# Side-chain replacements in a minibinder against holo-ACP synthase

The target was holo-ACP synthase from Limnobacter, an enzyme that attaches the phosphopantetheine arm to acyl carrier protein. The site was a largely helical surface, bordered by a strand and a loop, where hydrophobic side chains lay among charged ones.

Target sequence: MMNIPRLVGIGCDLVDTQRIEKSMQSLGDPFIRRILTPLEYNEYVVRSSKSWQRGVLFVASRFAAKEALSKALGTGVGEKLSFQDVSVLNLDSGKPVFEFSATWLSRAEHDQLNAEVSLSDTDHLAMAMVVVVRTAQ

Starting binder, a 79-residue miniprotein: MEVSDDELYEALEKIAKFLEDNGFDEDFVDDAVLDIDLYYWRNDISSEALEDVVDFVEDYAEDGDRDLSLEDIRRRLRR

A model of the two together, with the target as the first chain:
Amino acid sequence: MMNIPRLVGIGCDLVDTQRIEKSMQSLGDPFIRRILTPLEYNEYVVRSSKSWQRGVLFVASRFAAKEALSKALGTGVGEKLSFQDVSVLNLDSGKPVFEFSATWLSRAEHDQLNAEVSLSDTDHLAMAMVVVVRTAQ
Amino acid sequence: MEVSDDELYEALEKIAKFLEDNGFDEDFVDDAVLDIDLYYWRNDISSEALEDVVDFVEDYAEDGDRDLSLEDIRRRLRR
Repeated sequence: MMNIPRLVGIGCDLVDTQRIEKSMQSLGDPFIRRILTPLEYNEYVVRSSKSWQRGVLFVASRFAAKEALSKALGTGVGEKLSFQDVSVLNLDSGKPVFEFSATWLSRAEHDQLNAEVSLSDTDHLAMAMVVVVRTAQ
Repeated sequence: MEVSDDELYEALEKIAKFLEDNGFDEDFVDDAVLDIDLYYWRNDISSEALEDVVDFVEDYAEDGDRDLSLEDIRRRLRR
């Protein structure tokens, strides 16, 4: 019997980088640590050491990616998907990929889910698009 | 009427100060403020609801009740 991938959902999100910057400036490191996993935070430190704006874009893109993923799954962040359930990492090629926590992966409703993400940005906007499929039924 | 970004951050400063002055630890204060900010990201908050939250937090110390929970704040935002 062939494995037939089934589309679970598609999500996108647009994030105003100035809004992210306001939250970072007003609420500080606790805001950043709420959005980013520890793995992502390590990368954030590297990016922000090069420039503040690179740090803002990094946070904005990960916020957008996680919101888009939540939409693709049909849930809001904080009910079924926490910001801490997933990291958005870059392969050596620069390609963004999701890495899910062991806890998230252990849940039966997440069995055989695969998610792909694409990121794009300008000075003022970060965008993410996510497609979620189930590879086995 | 829905609140602006500036109105939100003014209210968040007041909430943080009230909680800090009344002996709540830094983690609770951070979580309260972050829960409100992230709710605002996804939802409109009316000026009335935000005022209710600020007043609720301010009045807490007079009652001497230490059972204030983040869920109490979240419920008031959803009005």

All structures and outcomes described here were computed, and none was measured.

In the starting model, the binder's first helix lay against target R19, K22, S23, S26 and L27. Its second helix ran from target P30, F31 and R34 toward V15, I20, F63, E67, V77 and F83. Each variant was made from the incumbent, the best design up to that point, and compared with it. Replacements always refer to the binder.

## 1. D37W

D37W produced tighter predicted binding than the starting design. Binder D37, in the second helix, had formed a salt bridge with target R19 and a hydrogen bond with S23, while resting against L27. Tryptophan kept the S23 bond and the L27 contact and also reached target I20, F31 and F63. Target R19 paired with binder D5 instead, and binder L34 and L38 lost contact with target L27 and R34, respectively.

The likely explanation was that a large ring suited this hydrophobic patch better than a carboxylate, which is costly to shield from water. D37W was carried forward.

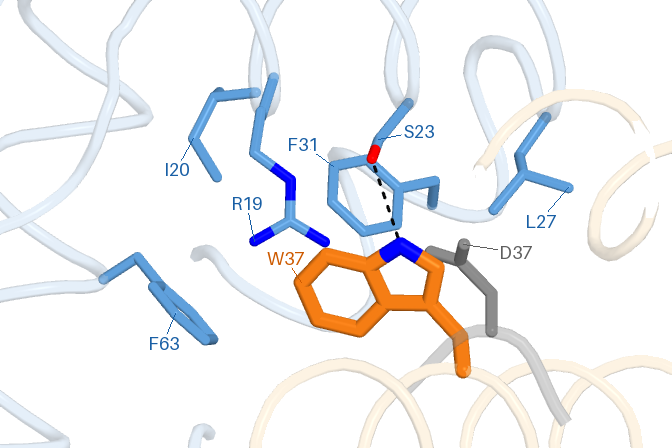
D37W beside target R19, I20, S23, L27, F31 and F63, with the old side chain gray, the new one orange and the target's residues blue. In every panel, a dashed line is a polar contact in that particular model; the text counts only contacts that most of the models share.

## 2. D5Q and W41G

D5Q with W41G greatly weakened predicted binding. Binder D5, in the first helix, had paired with target R19, and binder W41, in the second, had covered target V15, R19, I20 and F63. The variant could not be placed reliably on the target, leaving no new contacts to inspect. Glycine removes the whole ring and tends to destabilize a helix, while glutamine removes the charge, so either could have contributed. The incumbent stayed.

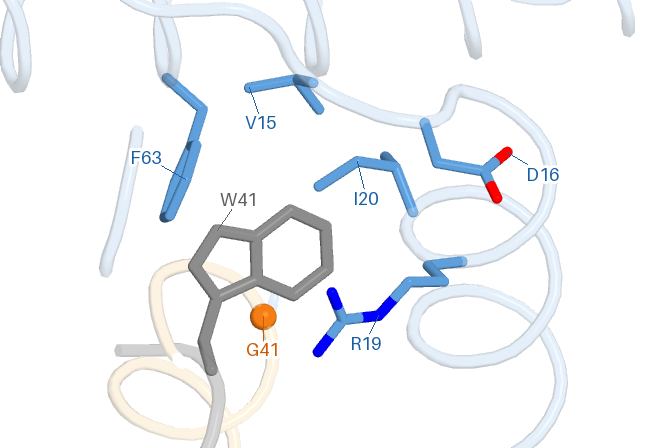
W41G with target V15, D16, R19, I20 and F63.

## 3. W37V

Between the incumbent and the W37V variant, the predictions favored the incumbent by a wide margin. The binder's tryptophan had spanned target I20, S23, L27, F31 and F63, whereas valine gave no dependable bound arrangement. Hydrophobic character alone was apparently insufficient: valine is short, branches close to the backbone and cannot hydrogen-bond to target S23. W37 was retained.

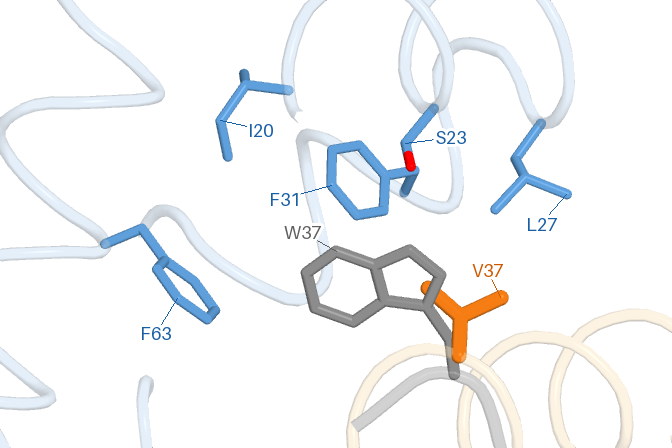
W37V with target I20, S23, L27, F31 and F63.

## 4. W41D and R42M

With W41D and R42M in place, predicted binding was far weaker than for the incumbent. Besides the hydrophobic contacts of binder W41, the pair put at stake those of binder R42, which had formed a salt bridge with target E67 and touched V77, hydrogen-bonding to its backbone. The modelled complex was too uncertain to read. Aspartate would put a charge beside target V15, I20 and F63, and methionine could not replace arginine's polar bonds, but their costs could not be separated. Both were discarded.

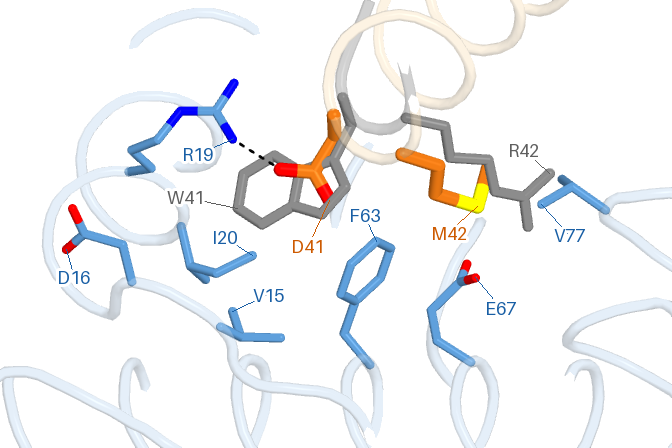
W41D and R42M with target V15, R19, I20, F63, E67 and V77.

## 5. L38A

The predicted effect of L38A was unfavorable. Binder L38, next to W37 in the second helix, had leaned against target F63 and F83, while alanine made no persistent contact. Since alanine is comfortable in a helix, the loss probably reflected the missing hydrophobic bulk against those rings. Leucine stayed.

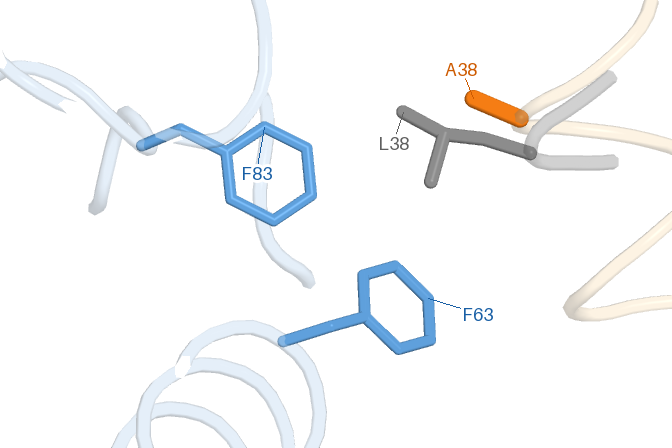
L38A with target F63 and F83.

## 6. Y40F and R42Y

Y40F and R42Y together produced looser predicted binding than the incumbent. Binder Y40 had only grazed target R19, and phenylalanine made no lasting contact. Tyrosine at binder position 42 still touched target V77 and hydrogen-bonded to E67, but the salt bridge and the bond to the V77 backbone were gone. Those losses offered a plausible explanation, although Y40F could have shared the responsibility. Neither was kept.

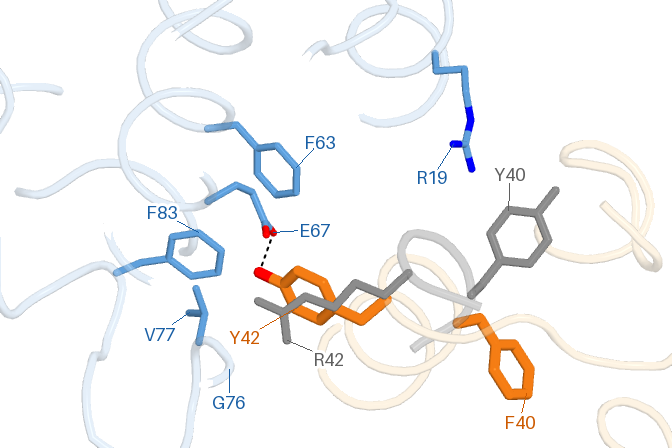
R42Y and Y40F with target R19, F63, E67, G76, V77 and F83.

## 7. W37S

W37S sharply weakened predicted binding, and the model found no convincing placement for the binder. Serine can in principle hydrogen-bond, as tryptophan did with target S23, but it is far too small to cover target I20, L27, F31 and F63. Taken with the aspartate and valine results, this suggested that the position needed a broad nonpolar surface. The incumbent was unchanged.

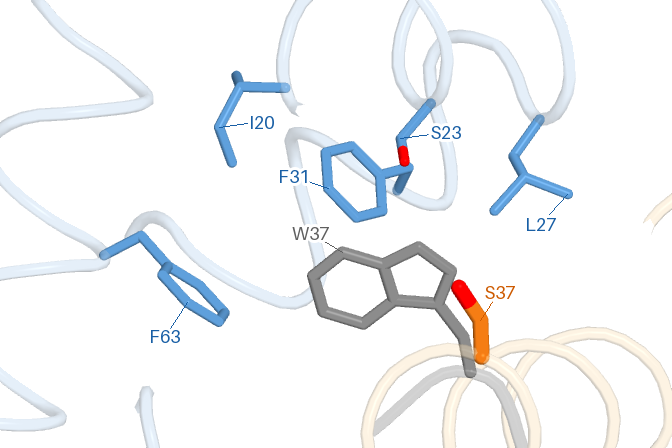
W37S with target I20, S23, L27, F31 and F63.

## 8. D5K and D31S

Of the incumbent and the variant carrying D5K and D31S, the incumbent was by far the better predicted binder. Lysine at binder position 5 still touched target R19, but a like charge now stood where a salt bridge had been. Serine at binder position 31, in the second helix, gave up a salt bridge with target R34 and only brushed it. Binder D6 also lost its pairing with target K22. Poorer charge matching across this basic surface was the probable cause, with neither replacement isolated. Both were dropped.

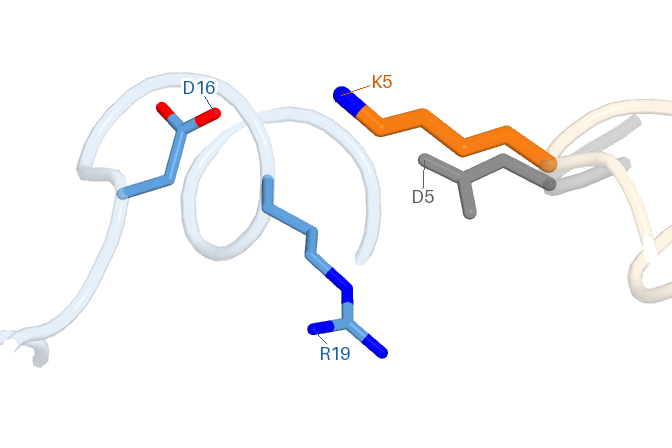
D5K with target D16 and R19.

## 9. Y9L and N22G

With Y9L and N22G in place, predicted binding was stronger than for the incumbent. Leucine at binder position 9, in the first helix, preserved tyrosine's contacts with target K22, S26 and L27 but gave up its hydrogen bond to S23. Binder position 22, at the end of that helix, had no regular contact as either asparagine or glycine.

The contacts did not explain the gain. Leucine may have fitted more comfortably, or glycine may have eased the turn out of the helix. Both joined D37W in the new incumbent.

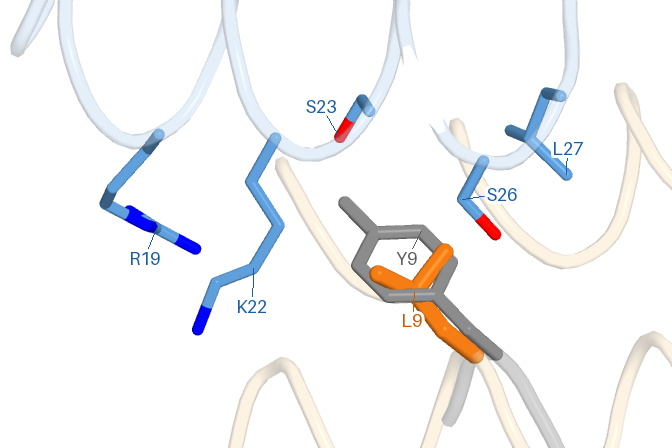
Y9L with target R19, K22, S23, S26 and L27.

## 10. D5E and L12H

The computed effect of D5E with L12H was strongly unfavorable. Although glutamate conserved the charge of binder D5, it lost the salt bridge with target R19 and merely skimmed K22. Further along the first helix, binder L12 had rested on target L27; histidine scarcely reached it, and binder L9 lost its contact with that residue too. Acid length, hydrophobic cover of target L27, or both may therefore have mattered. The incumbent stood.

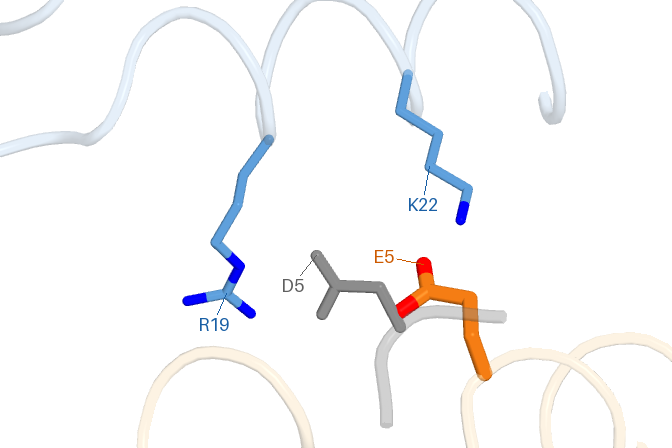
D5E with target R19 and K22.

## 11. L34I and D35E

L34I and D35E, both in the second helix, produced looser predicted binding. Isoleucine kept the contacts of binder L34 with target F31 and R34 but lost target P30. Binder D35 had formed a salt bridge with target R34, whereas glutamate found no consistent partner. Both replacements conserved chemistry while changing shape, which suggested that geometry mattered in at least one of these places. Neither was adopted.

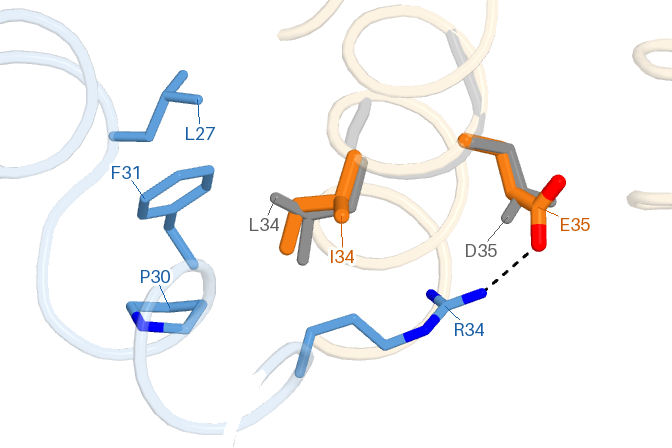
L34I and D35E with target L27, P30, F31 and R34.

## 12. L9R and L34Q

L9R with L34Q severely weakened predicted binding, leaving no trustworthy model of the complex. Binder L9 had lain against target K22, S26 and L27, and binder L34 against target P30, F31 and R34. Arginine would bring positive charge near target K22, and glutamine a polar amide near target F31. Either mismatch could have been damaging, and both leucines stayed.

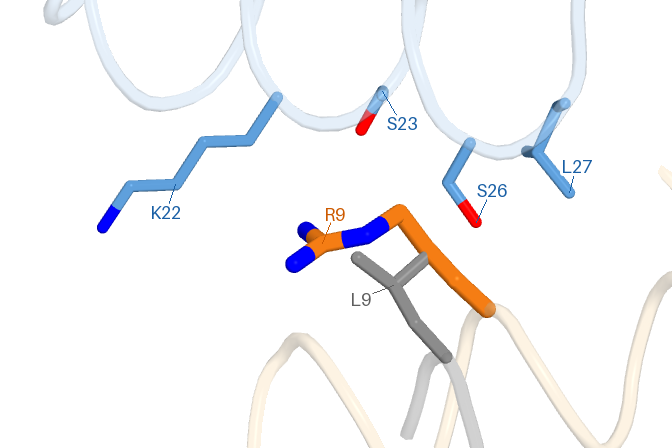
L9R with target K22, S23, S26 and L27.

## 13. I45L and D63K

Between the incumbent and the variant carrying I45L and D63K, the better predicted binder was the variant. Binder position 45 lay in a loop and position 63 in the third helix, and neither made sustained contact with the target before or after. The contacts thus gave no explanation. An effect on the binder's own packing or charge balance was possible, but could not be assigned to either replacement. Both were carried forward.

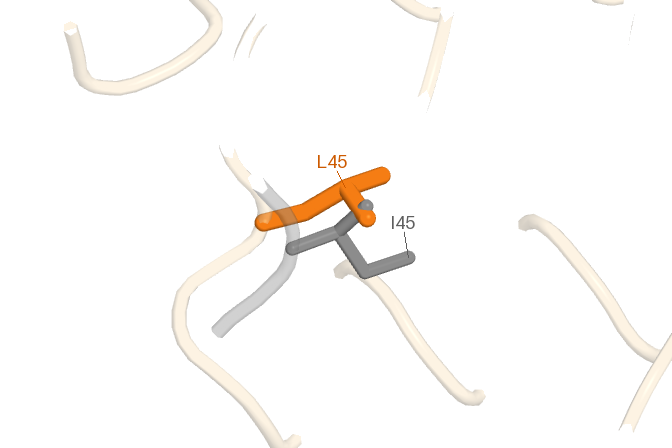
I45L, with no target residue near enough to be drawn.

## 14. D30L and R42F

With D30L and R42F in place, predicted binding was much weaker than for the incumbent. Binder D30, in the second helix, had touched target P30 and formed a salt bridge with target R34; leucine kept only the proline contact. Phenylalanine at binder position 42 exchanged the E67 salt bridge for packing against target F63, E67, V77 and F83.

Elsewhere, binder L34 gained target P30, and binder D35 and L38 engaged target R34. However, binder L9 lost target S23, binder L12 lost target L27, and binder D27 lost a backbone hydrogen bond with target R34. The added hydrophobic contact apparently did not repay these losses, perhaps partly because target E67 now faced a nonpolar ring. The variant was set aside.

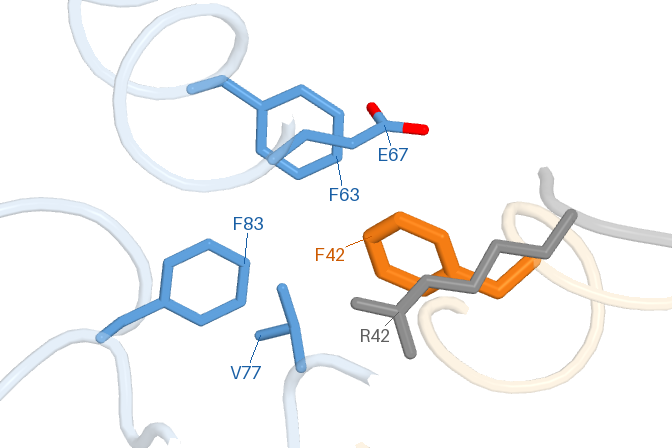
R42F with target F63, E67, V77 and F83.

## 15. D30R

The predicted effect of D30R alone was unfavorable. Arginine still touched target P30 but no longer engaged target R34. Binder D27 and D31 also lost their salt bridges with that residue, and D27 its backbone hydrogen bond, while binder D35 gained a salt bridge to it. The added positive charge probably disturbed the acidic cluster around the target's arginine. D30 was retained.

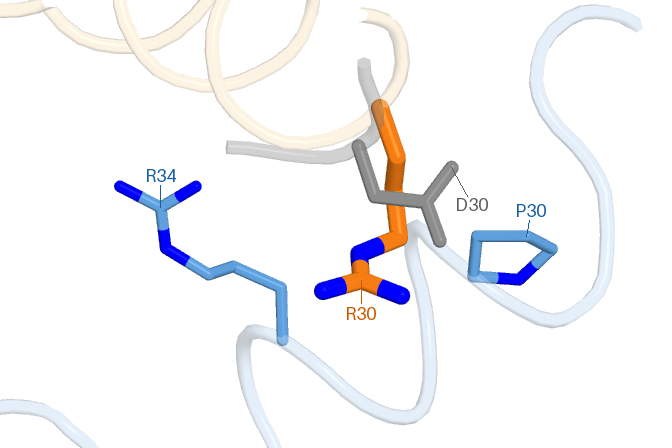
D30R with target P30 and R34.

## 16. D25S and R42H

D25S with R42H produced predicted binding equivalent to the incumbent's. Binder position 25, in a loop, stayed clear of the target as either residue. Histidine at binder position 42 replaced the salt bridge to target E67 with a hydrogen bond, and binder D30 lost its contact with target P30 and its salt bridge with target R34.

A compact polar partner for target E67 thus seemed acceptable in this pairing. Tyrosine had made such a bond in a weaker variant, so its bulk or the accompanying Y40F may have explained the difference. The incumbent remained.

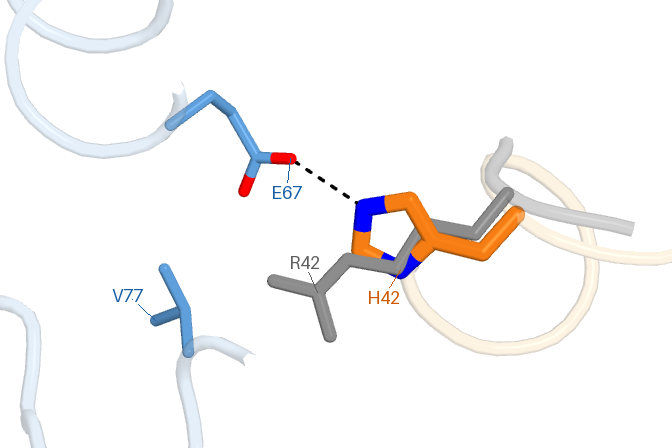
R42H with target E67 and V77.

## 17. S4T and V29I

S4T with V29I left predicted binding essentially unchanged. Binder position 4, in the loop before the first helix, and position 29, in the second helix, had no stable contact with the target in either design. Adding a methyl group at each was apparently tolerated without benefit, and neither was carried forward.

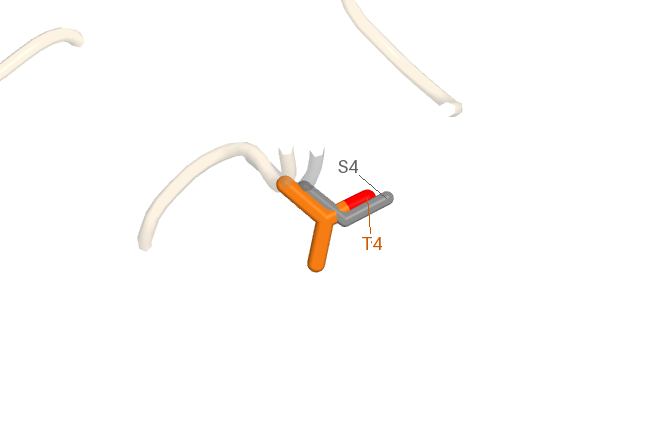
S4T, with no target residue within drawing distance.

## 18. D30W and D31Y

Of the incumbent and the variant with D30W and D31Y, neither was clearly the better predicted binder. Both binder aspartates gave up salt bridges with target R34. In exchange, tryptophan spread over target L27, P30, F31 and R34, and tyrosine lay against target R34. Binder D27 lost its backbone hydrogen bond with that arginine, and binder L34 lost target F31. Aromatic packing seemed to offset the lost interactions, so these acids were not indispensable. The incumbent was kept.

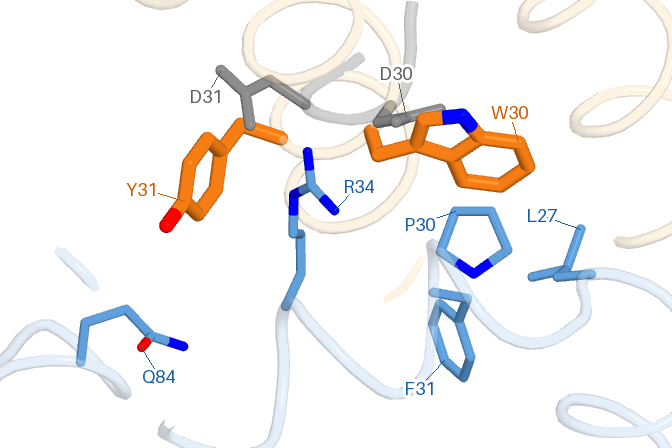
D30W and D31Y with target L27, P30, F31, R34 and Q84.

## The best design and what the target wanted

The best design was variant 13, which carried Y9L, N22G, D37W, I45L and D63K. Its predicted binding was far better than that of the start, and its interface was modelled with confidence.

Final sequence: MEVSDDELLEALEKIAKFLEDGGFDEDFVDDAVLDIWLYYWRNDLSSEALEDVVDFVEDYAEKGDRDLSLEDIRRRLRR

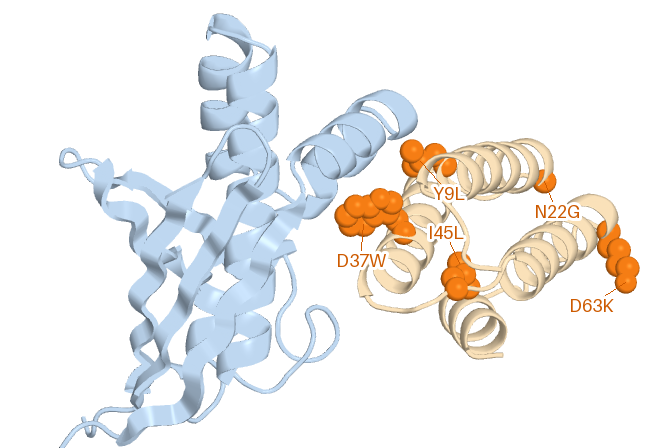
The final complex, with the target pale blue, the binder pale orange and the side chains that differ from the start as orange spheres.

The predictions favored a hydrophobic core built on the binder's second helix. The clearest evidence was for tryptophan at position 37, covering target I20, L27, F31 and F63 and hydrogen-bonding to S23, and for leucine at position 38, against target F63 and F83. Binder W41 extended this surface to target V15 and R19, binder L9, L12 and V33 surrounded target L27, and binder L34 met target F31. Support for these flanking residues came only from paired replacements or, for V33, from contacts alone.

Around that core, the predictions favored complementary charge: binder D5 and D6 facing target R19 and K22, and binder D27, D30 and D31 facing target R34, although aromatics at positions 30 and 31 together did about as well. Target E67 appeared best served by arginine at binder position 42, with histidine a possible alternative.

The predictions argued against small side chains at binder positions 37 and 38 and against positive charge at position 30. Less directly, they disfavored changing D5, putting polar residues in place of L9, L12, L34 or W41, and placing phenylalanine or tyrosine at position 42.